An arginine on one of the target's helices stands at the centre of this site, with a mostly aromatic patch to one side and a short loop to the other. The target is a DUF2218 domain-containing protein from Moraxella cuniculi, and the binder is a helical minibinder of 64 residues.

Target sequence: MSQAVITTTDGLRIAKRLTNHWQHKFQISSLGDTGFVVHFPSAEVVLLPSADALQVEIRPVEGGSEPMDLAKLQSVVASHIDRMAGEVFDYQWHDA

Starting binder sequence: SMTDEEKFVKYFEYMKRLFEKQGVKMSDEFIRAIVREMVERGFSEEQILEAIDKLLSFMLGDPY

Computed backbone of the complex, before any changes:
Amino acid sequence: MSQAVITTTDGLRIAKRLTNHWQHKFQISSLGDTGFVVHFPSAEVVLLPSADALQVEIRPVEGGSEPMDLAKLQSVVASHIDRMAGEVFDYQWHDA
Amino acid sequence: SMTDEEKFVKYFEYMKRLFEKQGVKMSDEFIRAIVREMVERGFSEEQILEAIDKLLSFMLGDPY
């Protein structure tokens, strides 16, 4: 699992824009009232907005047929968050 | 509300940093021309971000 926390007051708006973008390509699940899970073939991307942050997690899919390319997924997720926000964030990924 | 000059500065810096971070080479002159055109044509913030996003998506060519 890998995660990052981005400081922003627009976390929910960013998460909703991300899910709107990805809903035509991937399945989206709700997580509580404000969170989302985006189901990529090799990983789940969890979006957890709060009042002053957006927490992002990249979780491998158990029993997946392809190995997860974590560096690629981190790049994809970061670029799409920046694009939905209209702001370039600094991502400090913490791998577990 | 932002003036046209403030919009130009904001979106020039944004596009430059975004494309550099993604490894997409694009000259400052080209970025200025694109952003200036959008601001001069009165694009909203949403329209500017959408245009930049579509260009980046095209240049990256990935399925995400």

All structures and outcomes here are computed, with each effect resting on a prediction of the interface and none on a measurement.

The arginine is target R83, and binder L18, D53, L56 and S57 gather around it. The binder's first helix meets the target loop from G86 to F89, while its tail reaches toward target H21, W22, K25 and H80. Each step makes substitutions in the parent, meaning the best design so far, and is compared with it.

## Step 1: P63W and Y64V

Binder P63 only grazes target K25. Y64 hydrogen-bonds through its backbone to target H21, W22, K25 and H80, and rests against F26, F40 and V76.

When you put P63W and Y64V into the binder, predicted affinity falls, so the parent stays. No reliable pose emerges. Moving the bulk one position earlier may fit the tail poorly, but the two effects cannot be separated.

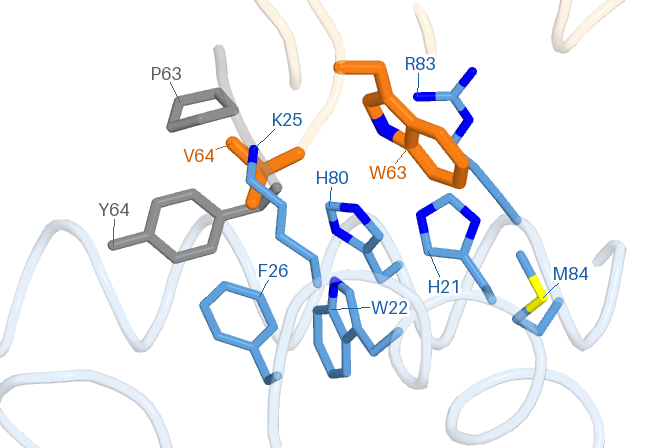
Y64V and P63W near target H21, W22, K25 and H80, with old side chains gray, new ones orange and target residues blue. Each close-up shows one of several predicted models, with close polar atoms joined by dashes; a bond that most other predictions lack is treated as absent in the text.

## Step 2: K21E and L60E

Binder K21 forms a salt bridge with target D82 and a hydrogen bond to the backbone of F89. L60 has no lasting target contact.

The thing to know about this pair is that it weakens the predicted interaction, and it is dropped. The variant cannot be placed with confidence. A glutamate facing D82 would turn attraction into repulsion, though L60E may contribute too.

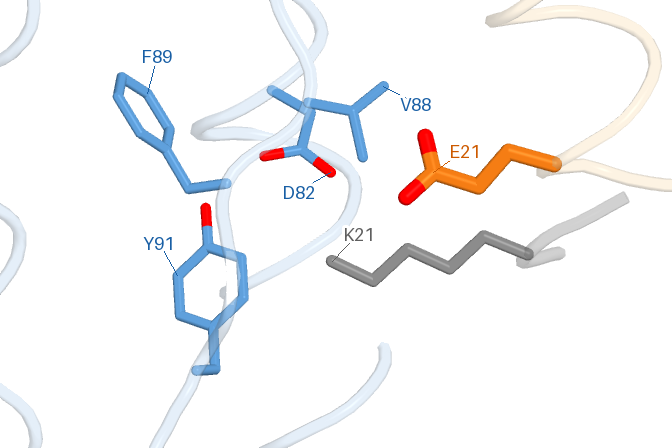
K21E beside target D82, V88 and F89.

## Step 3: Y14F and D53L

Binder Y14 lies against target G86, E87 and V88. D53 touches target R83 and forms a salt bridge with it.

In this variant the modelled interaction is disfavoured, so the parent stands. The pose is uncertain. Both substitutions remove polar groups, and leucine cannot balance an arginine's charge, but either loss could be responsible.

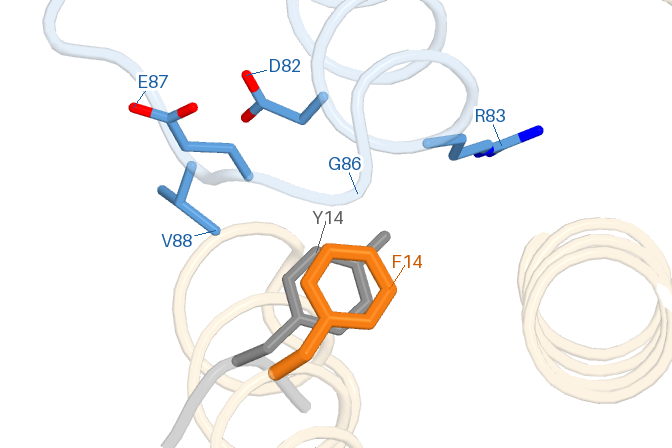
Y14F among target D82, G86, E87 and V88.

## Step 4: L18K and L56D

Binder L18 and L56 both lean on target R83.

The prediction marks L18K with L56D as probably a worse binder, and neither is kept. There is no dependable pose to inspect. An arginine has a hydrocarbon stem beneath its charged tip, and replacing both leucines with charged residues plausibly strips that stem of its nonpolar cover.

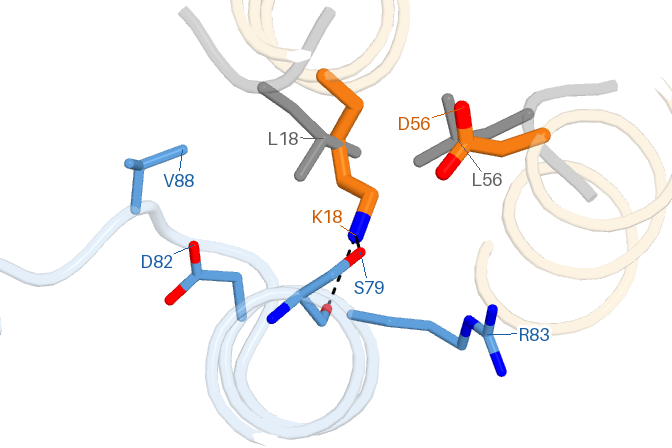
L18K and L56D around target D82 and R83.

## Step 5: K21H and P63Q

Binder K21 reaches target D82 and the F89 backbone, while P63 brushes target K25.

It seems from the model that this variant binds less strongly than the parent, which remains. Its placement is unresolved. Histidine is shorter than lysine and mostly uncharged, so it may fail to pair with D82, although P63Q could share the blame.

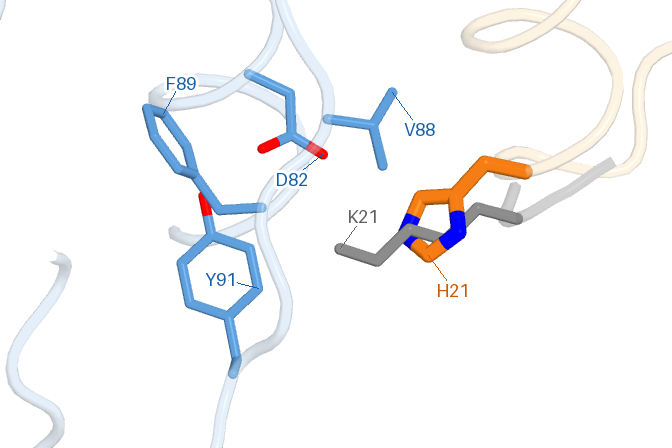
K21H near target D82, V88 and F89.

## Step 6: P63I and Y64W

Binder P63 sits at the edge of target K25, and Y64 occupies the patch formed by target F26, F40 and V76.

With these substitutions, predicted affinity holds about level, and the parent is retained. W64 keeps the contacts that tyrosine makes, and I63 adds a backbone hydrogen bond to K25. The patch evidently accepts a larger ring, but the added bond brings no clear net gain.

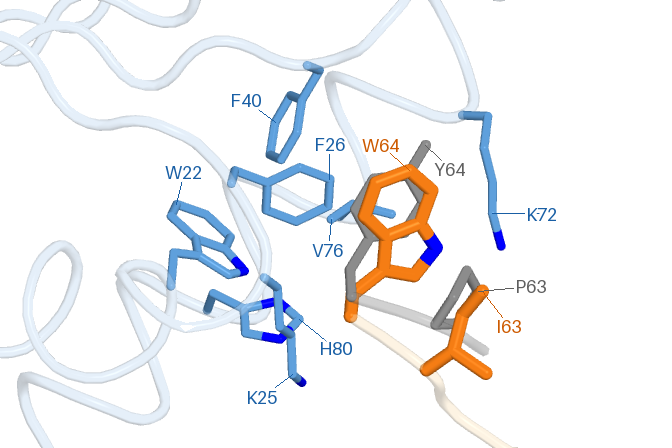
Y64W and P63I with target W22, K25, F26, F40 and V76.

## Step 7: E46D and E50D

Binder E46 and E50, both on the third helix, make no persistent contact with the target.

Shortening the two acids strengthens the predicted interaction, and this variant becomes the parent. D46 forms a salt bridge with target R13, while D50 still has no regular partner. The bridge is the likely reason, perhaps because the shorter side chain holds its charge more steadily, but neither substitution is tested alone.

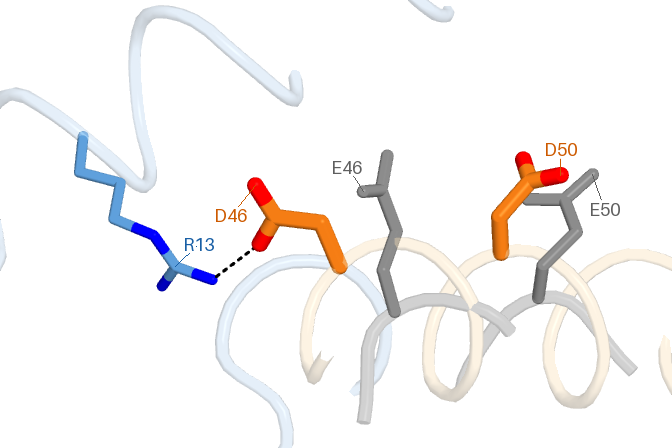
E46D and E50D, with target R13.

## Step 8: K54A and Y64I

Binder K54 has no stable partner on the target. Y64 holds the tail against target H21, W22, K25 and H80, with its ring near F26.

Under this pair, the computed interaction is strongly disfavoured, so the parent stays. No trustworthy pose results. The substitutions remove a ring from the interface and a charge from the third helix, and their effects cannot be told apart.

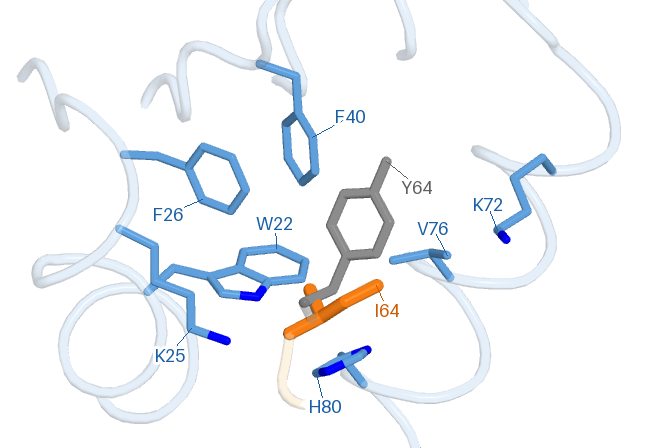
Y64I facing target W22, F26, F40 and V76.

## Step 9: D62E

In this parent, binder D62 in the tail forms a salt bridge with target R83.

D62E comes out of the calculation as probably a worse binder and is set aside. E62 keeps the bridge, but Y64 loses its backbone hydrogen bonds to target H21, W22 and K25. With this particular tail, the extra methylene seems to shift the end of the chain out of position.

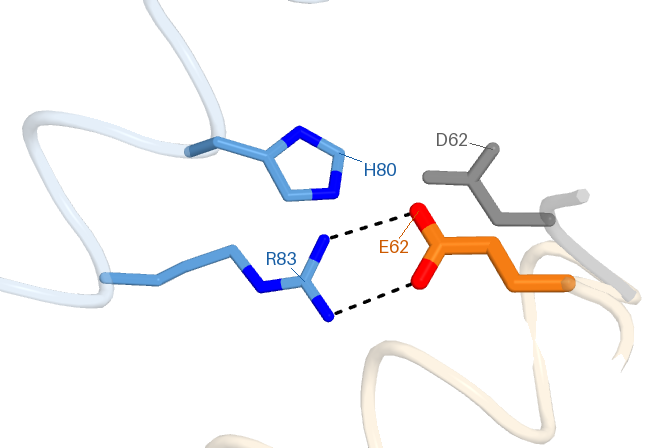
D62E next to target H80 and R83.

## Step 10: Y14I and Y64I

Binder Y14 now hydrogen-bonds to the backbone of target D82 as well as lying along G86 to V88. Y64 still sits against target F26, F40 and V76.

The variant appears to bind far less strongly than the parent in the prediction, and it is discarded. Its pose is unreliable. Isoleucine at 14 can supply neither the hydroxyl nor the flat ring, a plausible cost, though Y64I is changing too.

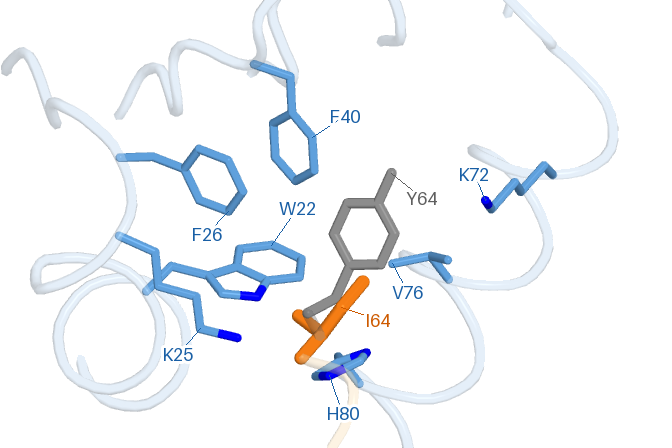
Y64I amid target K25, F26, V76 and H80.

## Step 11: D53K and S57G

Binder D53 pairs with the charge of target R83, and S57 hydrogen-bonds to the same arginine.

When both are replaced, predicted affinity falls sharply, and the parent stands. The model finds no convincing arrangement. Lysine would put a positive charge beside R83, while glycine removes a hydroxyl and tends to loosen a helix, so either could do harm.

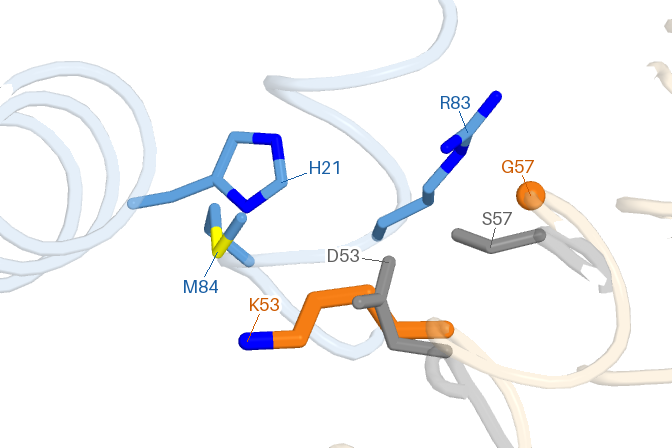
D53K and S57G near target R83 and M84.

## Step 12: P63N and Y64I

Binder P63 again just skims target K25, and Y64 makes its backbone hydrogen bonds with its ring against target F26, F40 and V76.

This combination strengthens the modelled interaction and becomes the parent. N63 gains a backbone hydrogen bond to K25. I64 keeps only the backbone bonds to H21 and H80 and the contact with F26, so the contacts alone do not explain the gain. Since Y64I fares badly in steps 8 and 10, its effect probably depends on its partners, and removing the proline may let the tail settle differently.

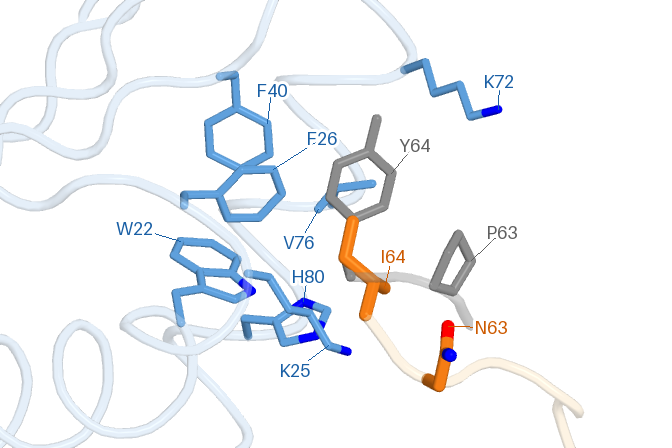
Y64I and P63N alongside target K25, F26 and H80.

## Step 13: L49F

Binder L49, on the third helix, rests against target G86.

Under L49F, the predicted interaction is heavily disfavoured, so leucine stays. The variant has no credible pose of its own. Glycine lets a neighbour come very close to the target backbone, and a rigid phenyl ring is probably too large for that space.

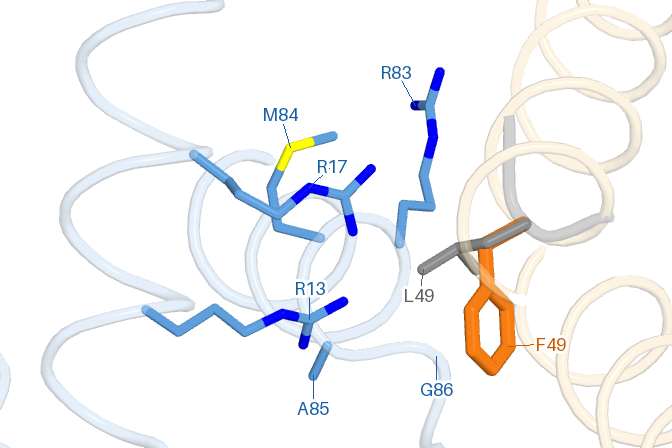
L49F overlaid on the parent's pose, near target R13, R17, A85 and G86.

## Step 14: K21R

Binder K21 bridges to target D82, hydrogen-bonds to the F89 backbone and, in this parent, also touches V88.

The model labels K21R a probably worse binder, and it is not adopted. R21 preserves all these contacts, while binder D53 loses its close packing with target R83. The bulkier head group may nudge the binder, but the contacts offer no firm explanation.

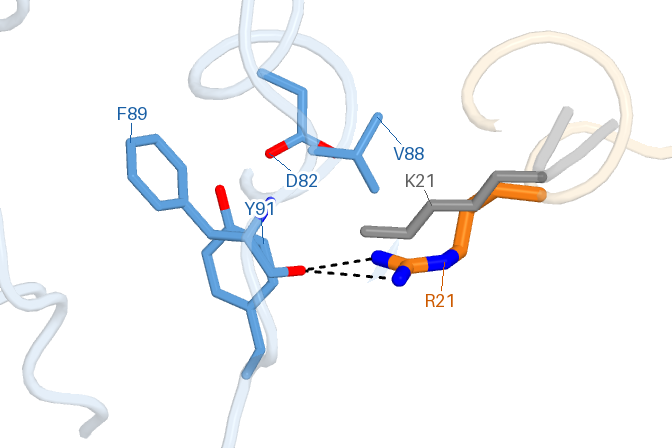
K21R with target D82, V88 and F89.

## Step 15: D62E

The tail now ends in N63 and I64, and binder D62 makes only glancing contact with target R83.

Here the D62E variant is predicted to bind far more strongly than the parent, and it takes the parent's place. E62 forms a salt bridge with R83 and I64 gains contact with target H80, although D53 packs less closely with R83. Compare step 9, where aspartate already reaches the arginine. The altered tail apparently needs the longer acid, so the same substitution has the opposite effect.

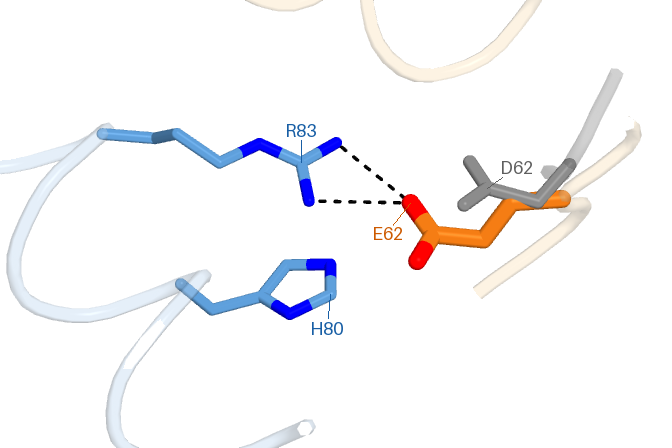
D62E beside target H80 and R83.

## Step 16: L56D

Binder L56 presses against target R83.

When you put L56D alone into the binder, expected affinity drops steeply, and the parent is kept. No secure pose is found. An acid beside an arginine may look attractive, but this position appears to need nonpolar contact, which agrees with step 4.

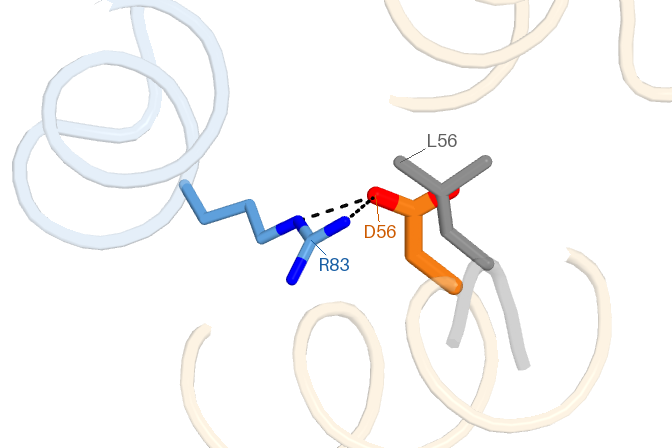
L56D next to target R83.

## Step 17: S57M and E62D

Binder S57 hydrogen-bonds to target R83, and E62 forms a salt bridge with it.

Together these substitutions greatly weaken the computed interaction, so both are left behind. The binder's position becomes uncertain. E62D undoes the substitution of step 15, and methionine replaces a small hydrogen-bonding side chain with a larger nonpolar one, though its own cost is unknown.

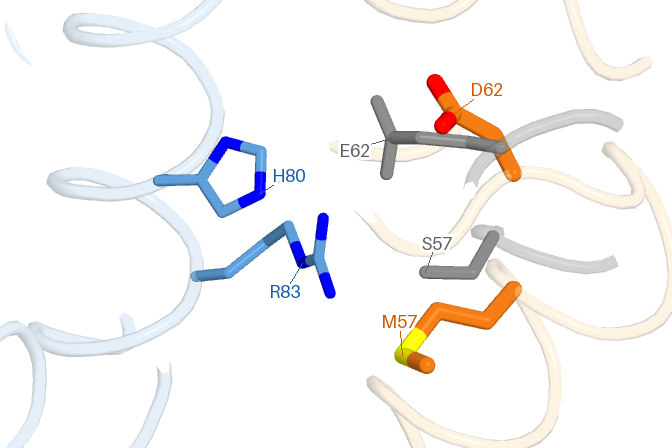
S57M and E62D near target H80 and R83.

## Step 18: K21N and E62D

Binder K21 engages target D82, V88 and F89, while E62 pairs with target R83.

In this variant the predicted interaction is strongly disfavoured, and the parent stays. N21 merely brushes V88, and D62 has no lasting contact. Both new side chains seem too short for the old partners, and asparagine also lacks the charge, so salt bridges vanish at both positions.

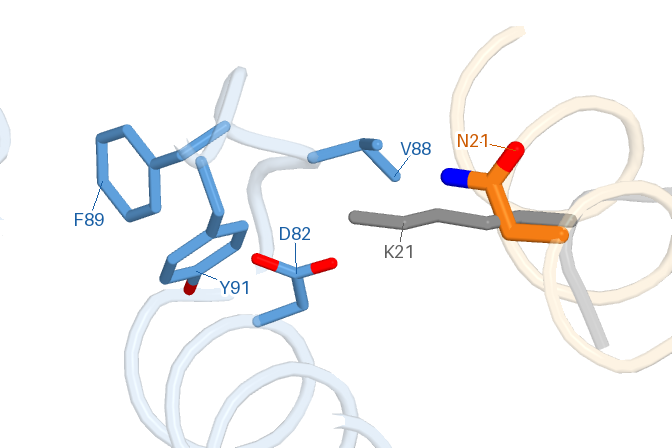
K21N near target D82, V88 and F89.

## Step 19: D46E and L49R

Binder D46 forms a salt bridge with target R13, and L49 sits against target G86.

The prediction marks this pair as probably a much worse binder, and it is not kept. E46 loses the bridge. R49 still touches G86 but brings its positive charge close to target R13 and R17. Elsewhere, binder Y14 and S57 lose their hydrogen bonds to target D82 and R83, although D53 regains close contact with R83. Repulsion and the missing bridge probably both contribute.

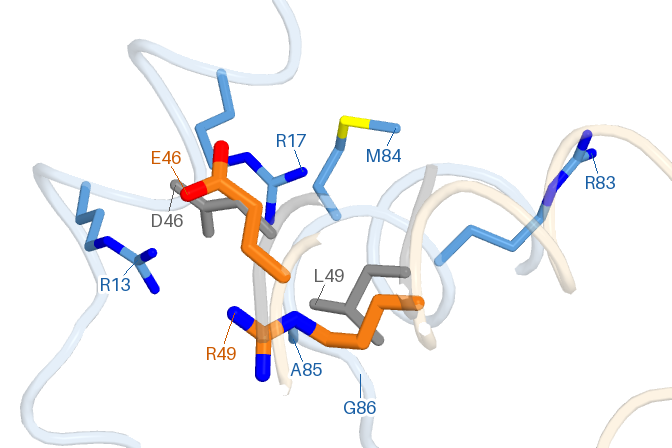
L49R and D46E with target R13, R17 and G86.

## What this target wants

The best design is the one from step 15, carrying E46D, E50D, D62E, P63N and Y64I. Its modelled interface is confident, and it is predicted to bind far better than the start.

Final binder sequence: SMTDEEKFVKYFEYMKRLFEKQGVKMSDEFIRAIVREMVERGFSEDQILDAIDKLLSFMLGENI

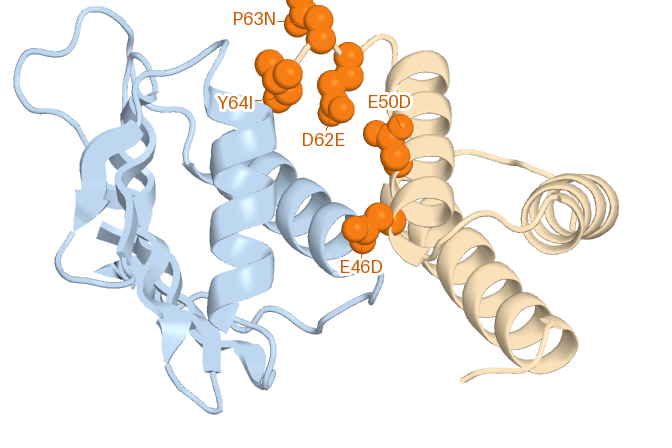
The whole final complex, with the target pale blue, the binder pale orange and the side chains that differ from the start as orange spheres.

The predictions favour a mixed setting for target R83: leucines at binder 18 and 56 for nonpolar contact, acids at 53 and 62 for its charge, and serine at 57 for a hydrogen bond. Along the target's loop, they favour tyrosine at binder 14, leucine at 49 against G86, and lysine at 21 to reach D82 and the F89 backbone. Aspartate at binder 46 suits target R13. Several of these preferences rest only on paired substitutions.

The tail is best chosen as a unit. Binder E62, N63 and I64 are favoured together, with backbone hydrogen bonds to target H21, K25 and H80, whereas the original P63 and Y64 do better with D62.

The predictions argue against an acid at binder 56, a bulky ring at 49, positive charge facing target R13, R17 or R83, and replacing the binder's K21, even with arginine.